# Substitutions in a minibinder against a DUF2493 domain-containing protein

The target is a DUF2493 domain-containing protein.

Target sequence: MIVVVTGGRDYNDCAAITAALDALHTQYPITMLYHGCARGVDTLCGLWASARGVPVREFPADWENCGPRAGLMRNIEMIASNPRPVYCIAFPGGTGTAHMVKHCKIAGVPVWQPYHPNPENL

Starting minibinder sequence: QTPGEELQQYLEFALDILGMSPRAAREAVRRQFRHFARDGGITPAEFERLLDGALRRARREVARLRRASQ

Computed backbone of the complex, before any changes:
């Protein structure tokens, strides 16, 4: 399946990322991994994909032409891409991660958050 | 955190947790990090020196951690 990843630029729990991606890949083989080329989760998942022989599709934000909204526009581009991702794994992160999770849900892309408490259940 | 320290952390991840060879780890980290270095004003030659130094340090650190766990 095609999987999109998201998470914080400062989330660097490498063992947690590897464990979640390995568990997902074992149950449902990942055929392509999409990420937004940010530091942190995006970069670490890219390294994971290299180690497991999983192809990567990169979606860099166009900060030069899109300014402060580039990250948000890139997130929508990933979800609306062809072929589209059919699953999202979200690691801990900030507002950019929350935006990605929200828009996955709107687009009908299932989201797994293995290390996040659900804010609605606080 | 310096660029060399950041590269070292990624290489430690690749070598230790992901189990990549030193050559594979270097190539994977080069691919993932090179545009960050360019945007930070680091020349290609400087980046390769930072990457080589970071790989050397990462190999030492992973070896040290594995000995300590025996």

Every structure and every effect on binding reported here is a computational prediction, not an experimental measurement.

## Step 1: L18Q

Leu18, in the binder's first helix, lies against target Thr18, Leu47, Trp48 and Ala51, and its backbone forms a hydrogen bond with Arg52. Replacing it with glutamine is strongly disfavored by the calculation.

Gln18 hydrogen-bonds to target Thr18 and Arg52 but loses Leu47, while binder Ile17 parts from target Cys14 and Ala15. Polar bonds apparently cannot repay the loss of hydrophobic packing here.

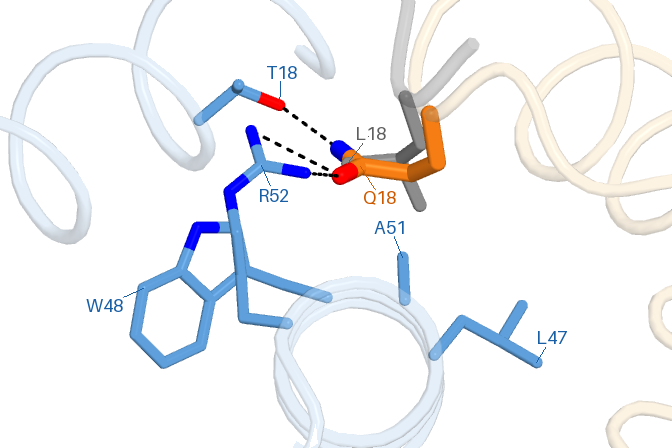
L18Q, with the old side chain in gray, the new one in orange, and target Thr18, Leu47, Trp48, Ala51 and Arg52 in blue. These views use one predicted model apiece and draw its polar contacts as dashes; the text follows the consensus of the predictions, so the two can differ.

## Step 2: Q32R

In the binder's second helix, arginine replaces Gln32, which rests on target Gly46 and Leu47. The predicted effect is negative, so the starting design remains the running best. Arg32 keeps that packing and adds a hydrogen bond to the Gly46 backbone, so the contacts do not explain the decline.

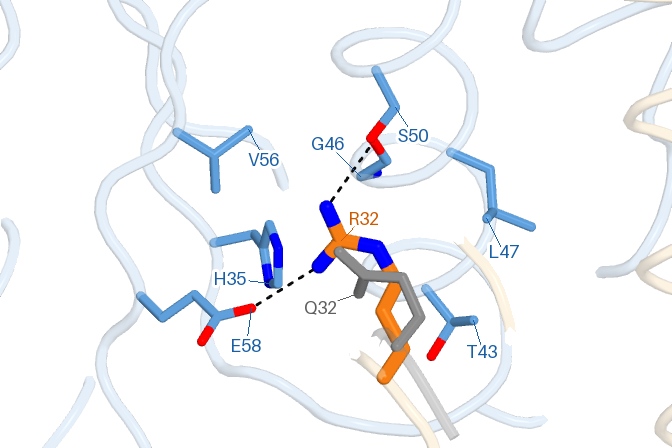
Q32R beside target His35, Gly46, Leu47 and Ser50.

## Step 3: L18W

Tryptophan takes the place of binder Leu18 among target Thr18, Leu47, Trp48 and Ala51. This variant is predicted to bind far more weakly than the running best.

Trp18 reaches target Cys14 and hydrogen-bonds to Thr18, but binder Phe13 loses target Leu47, and binder Ile17 loses target Ala15 and Thr18. The bulky ring probably makes room at its neighbors' expense.

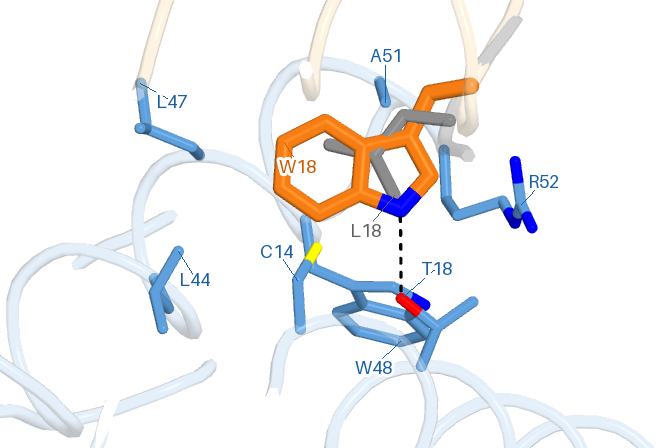
L18W among target Cys14, Thr18, Leu47, Trp48 and Ala51.

## Step 4: F13Y and S69R

Binder Phe13, which meets target Cys14, Leu44 and Leu47 from the first helix, becomes tyrosine. Ser69, in the third helix and without lasting target contact, becomes arginine. The pair is favored by the calculation and is carried forward.

Tyr13 preserves the aromatic packing and adds a hydrogen bond to target Thr18, whereas Arg69 finds no stable partner on the target. The new hydroxyl is a plausible source of the gain, although this step does not separate the substitutions.

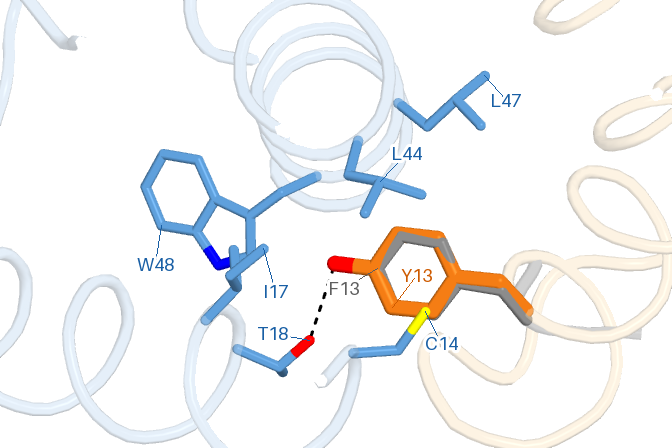
F13Y with target Cys14, Thr18, Leu44 and Leu47.

## Step 5: L18D

Binder Leu18, now seated on target Leu47, Trp48 and Ala51, is changed to aspartate. The substitution is predicted to weaken binding greatly.

Asp18 hydrogen-bonds to target Thr18 and keeps Ala51, but gives up Leu47 and Trp48. Binder Tyr13 also loses its bond to Thr18 and its contact with Leu47. A short, charged side chain is probably costly to strip of water and covers this nonpolar patch poorly.

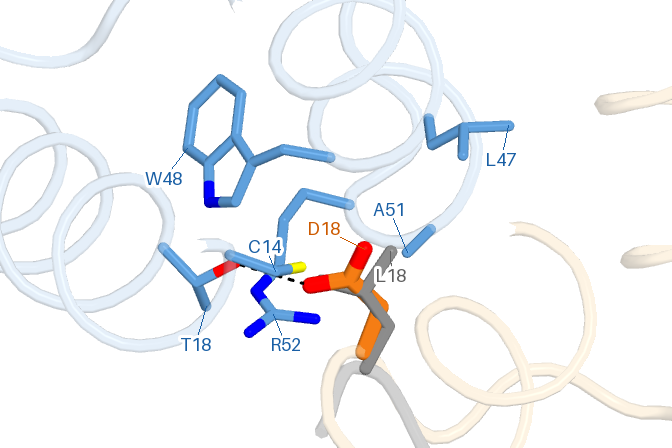
L18D near target Thr18, Leu47, Trp48, Ala51 and Arg52.

## Step 6: E6F and I17L

In the binder's first helix, phenylalanine replaces Glu6, which forms a salt bridge with target Arg39. Leucine replaces Ile17, which touches target Cys14, Ala15 and Thr18. By the score, the combination is inferior to the running best.

Phe6 only grazes Arg39, Leu17 loses Thr18, and binder Phe36 also leaves Arg39. A salt bridge appears between binder Arg34 and target Glu58. Depriving Arg39 of a polar partner may be costly, but either substitution could contribute.

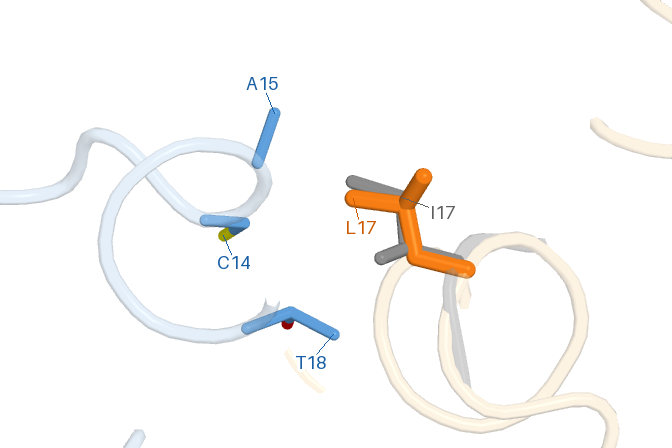
I17L against target Cys14, Ala15 and Thr18.

## Step 7: Q9N and M20I

Binder Gln9, a first-helix residue with no persistent target contact, becomes asparagine. Met20, in the following loop and resting on target Ser50 and Ala51, becomes isoleucine. The predicted effect is strongly negative, and neither is retained.

Ile20 touches only Ala51, and Asn9 stays off the target. The branched isoleucine may lack methionine's reach, and asparagine generally suits helices less well than glutamine. Their shares in the result are unresolved.

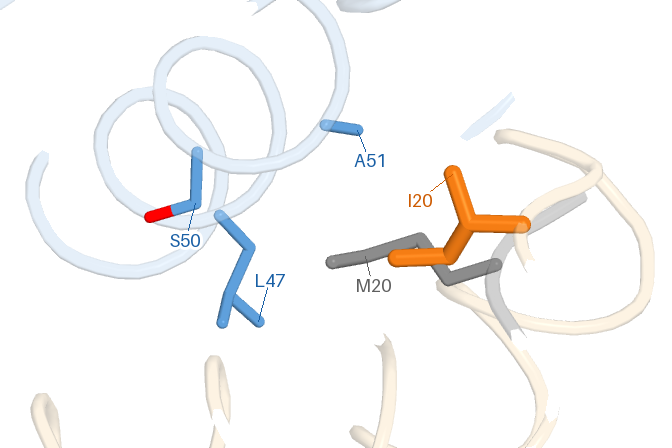
M20I alongside target Leu47, Ser50 and Ala51.

## Step 8: F36L

Leucine is substituted for Phe36, which leans on target Arg39 from the binder's second helix. The predicted effect is neutral, and phenylalanine stays. Leu36 has no lasting target contact, which suggests that the ring contributes little in this design.

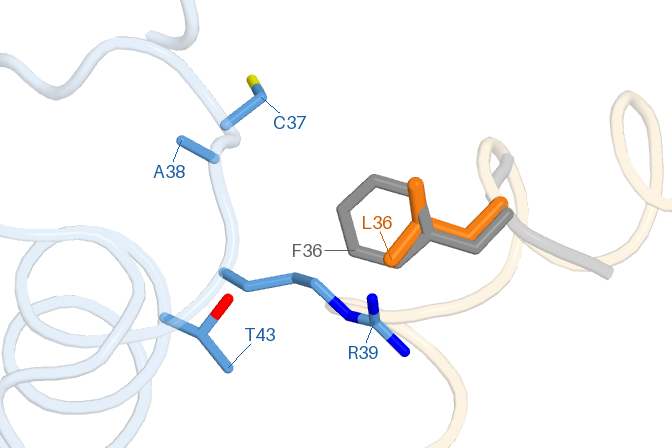
F36L with target Cys37, Ala38, Arg39 and Thr43.

## Step 9: G40D

Binder Gly40, in the second helix, has no regular contact with the target and is changed to aspartate. This is predicted to strengthen binding, and the variant becomes the running best.

Asp40 forms a salt bridge with target Arg39, and binder Phe36 regains contact with target Ala38. The gain likely comes from placing a negative charge within reach of the positively charged loop residue.

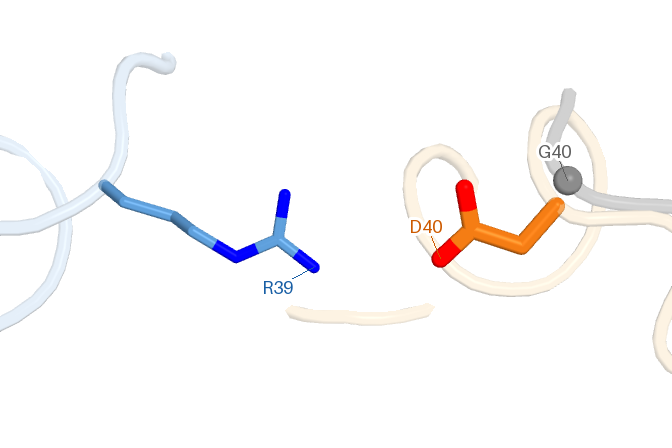
G40D and target Arg39.

## Step 10: F36I

Binder Phe36, now against target Ala38 and Arg39, is replaced by isoleucine. The variant is superior by the score, so Ile36 joins the running best.

Ile36 keeps the same partners. Nearby, binder Gln32 gains a hydrogen bond to target His35, while the binder's own His35 settles on target Cys37 and hydrogen-bonds to Glu58. The backbone bond from binder Leu18 to target Arg52 is lost. Isoleucine's shape may let the second helix sit more snugly. Leucine gave no such gain, though it was tried before Asp40 was present.

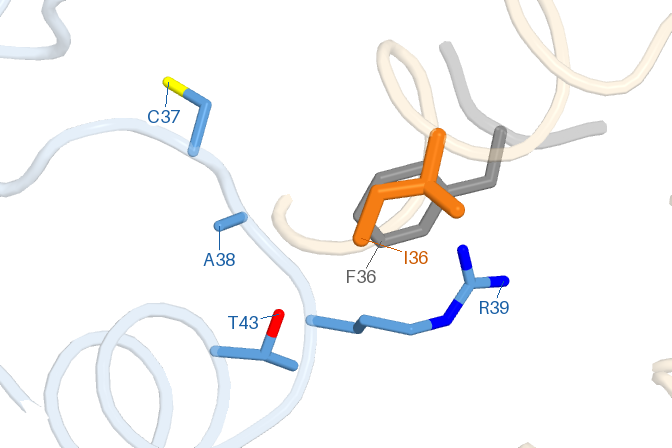
F36I beside target Cys37, Ala38, Arg39 and Thr43.

## Step 11: E6S

Serine replaces binder Glu6, which lies along target Arg39 and pairs with its charge. Predicted binding is essentially unchanged, and Glu6 is kept. Ser6 hydrogen-bonds to Arg39, so a neutral polar partner seems sufficient here, at least while binder Asp40 supplies a salt bridge.

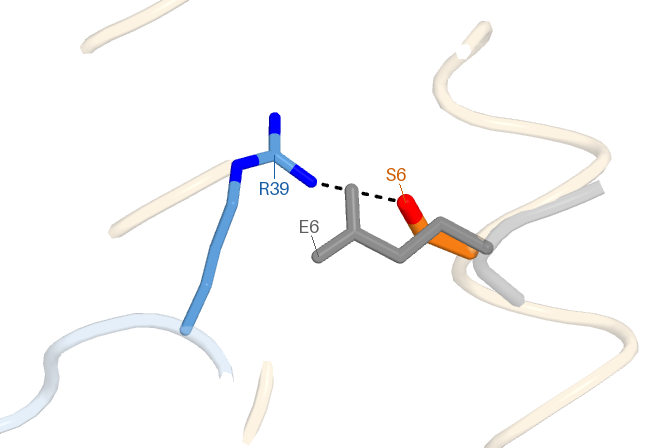
E6S next to target Arg39.

## Step 12: Y13F and Q32R

Binder Tyr13, which covers target Cys14, Leu44 and Leu47 and hydrogen-bonds to Thr18, reverts to phenylalanine. Binder Gln32, bonded to target His35 and touching Gly46 and Leu47, becomes arginine. Together they are strongly disfavored by the calculation.

Phe13 keeps the packing but cannot bond to Thr18. Arg32 trades target His35 for hydrogen bonds to Ser50 and the Gly46 backbone. Binder Arg34 and His35 lose their links to target Glu58, and that histidine also leaves target Pro60. The penalty exceeds that of Q32R alone in step 2, which is consistent with a useful Tyr13 hydroxyl, although the surrounding sequences differ.

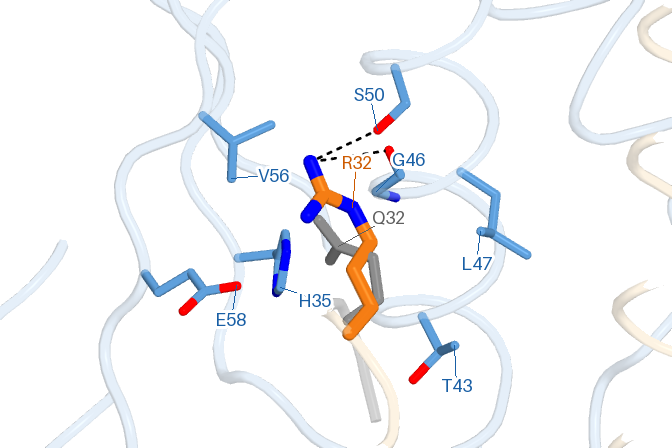
Q32R among target His35, Gly46, Leu47, Ser50 and Glu58.

## Step 13: R34Y

Arg34, in the binder's second helix, forms a salt bridge with target Glu58 and is exchanged for tyrosine. The calculation has no clear preference, and arginine remains. Tyr34 does not engage the target consistently, so the bridge appears dispensable, perhaps because binder His35 also bonds to Glu58.

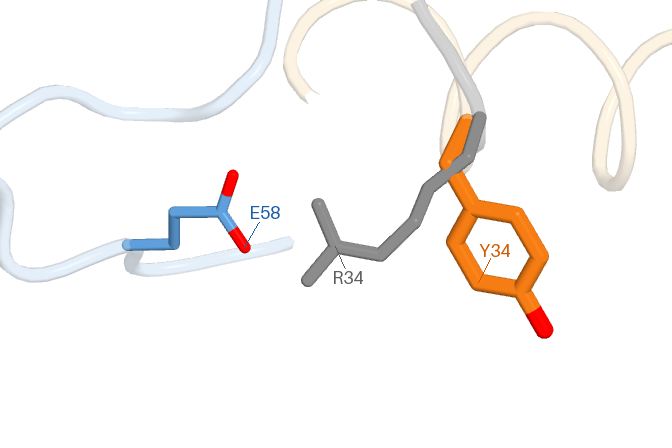
R34Y with target Glu58.

## Step 14: Y10L

Tyr10, in the binder's first helix, lies across target Thr43, Leu44 and Leu47 and hydrogen-bonds to the backbone of target Gly40. With leucine in its place, the design is predicted to bind about as tightly, and the running best is unchanged.

Leu10 retains only Thr43 and Leu47. Nonpolar cover of these residues may be most of what the position provides.

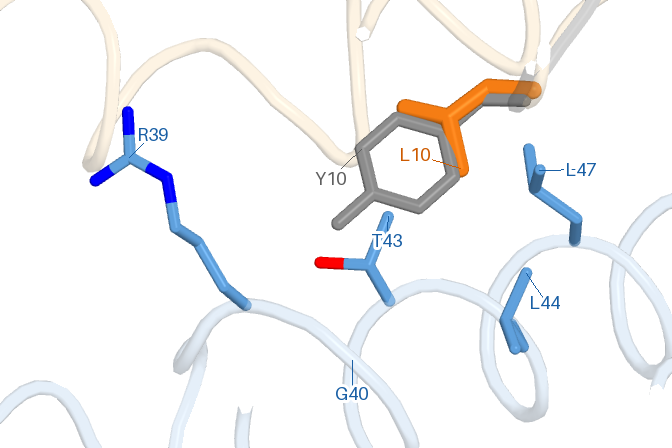
Y10L near target Gly40, Thr43, Leu44 and Leu47.

## Step 15: Q32T

Threonine replaces binder Gln32, the partner of target His35, Gly46 and Leu47. The variant is about level by the score and is not adopted. Thr32 touches target Thr43 instead, so glutamine's particular contacts seem replaceable. The position apparently accepts a small neutral residue more readily than the long, charged arginine.

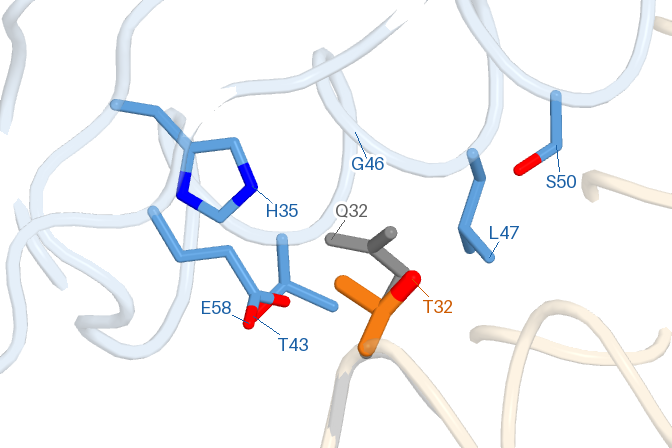
Q32T with target His35, Thr43, Gly46 and Leu47.

## Step 16: I17L

Binder Ile17, which now contacts target Cys14 and Thr18, is changed to leucine on its own. The predicted effect is negligible, and isoleucine is retained.

Leu17 keeps Cys14 and exchanges Thr18 for Ala15, apparently an even trade. This points toward E6F as the liability in step 6, although the design has changed since then.

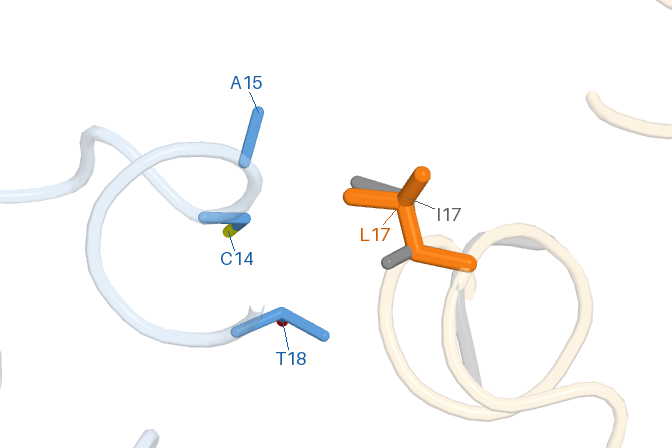
I17L beside target Cys14, Ala15 and Thr18.

## Step 17: I17L and D40T

Leucine again replaces binder Ile17 against target Cys14 and Thr18, while threonine replaces binder Asp40, a salt-bridge partner of target Arg39. The pair is predicted to weaken binding and is not carried forward.

Leu17 sits as in step 16, and binder Phe33 gains contact with target Thr43, but Thr40 scarcely reaches Arg39. Because I17L alone is neutral in the same design, the decline most likely reflects D40T and the lost salt bridge.

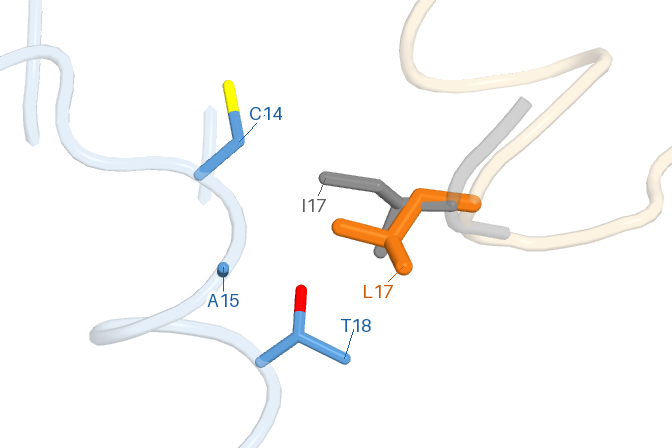
I17L shown with target Cys14, Ala15 and Thr18.

## The design with F13Y, F36I, G40D and S69R

The best design overall is that of step 10. It is predicted to bind far more tightly than the start, and its interface is modelled with confidence.

Final minibinder sequence: QTPGEELQQYLEYALDILGMSPRAAREAVRRQFRHIARDDGITPAEFERLLDGALRRARREVARLRRARQ

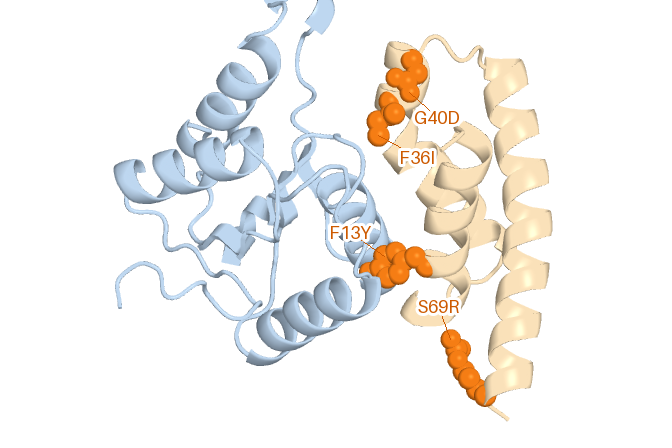
The final complex, with the target in pale blue, the binder in pale orange and the side chains that differ from the start as orange spheres.

## What the predictions favor against this target

The predictions favor well-fitted hydrophobic cover of the target's helical surface. Binder Leu18, on target Leu47, Trp48 and Ala51, is the clearest case, since glutamine, aspartate and tryptophan are all strongly disfavored despite their new hydrogen bonds. Paired substitutions also support binder Tyr13, which combines aromatic packing with a bond to target Thr18, and Met20, which extends to target Ser50.

At the target loop, the calculation prefers an acidic residue at binder position 40 to pair with target Arg39, and isoleucine at position 36 against Ala38 and Arg39. Other binder positions are more permissive when changed singly: 6 accepts glutamate or serine, 10 tyrosine or leucine, 17 isoleucine or leucine, 32 glutamine or threonine, and 34 arginine or tyrosine.

The predictions argue against polar or oversized side chains at binder position 18, arginine at 32, removal of the charge at 40 and, less certainly, phenylalanine at 6.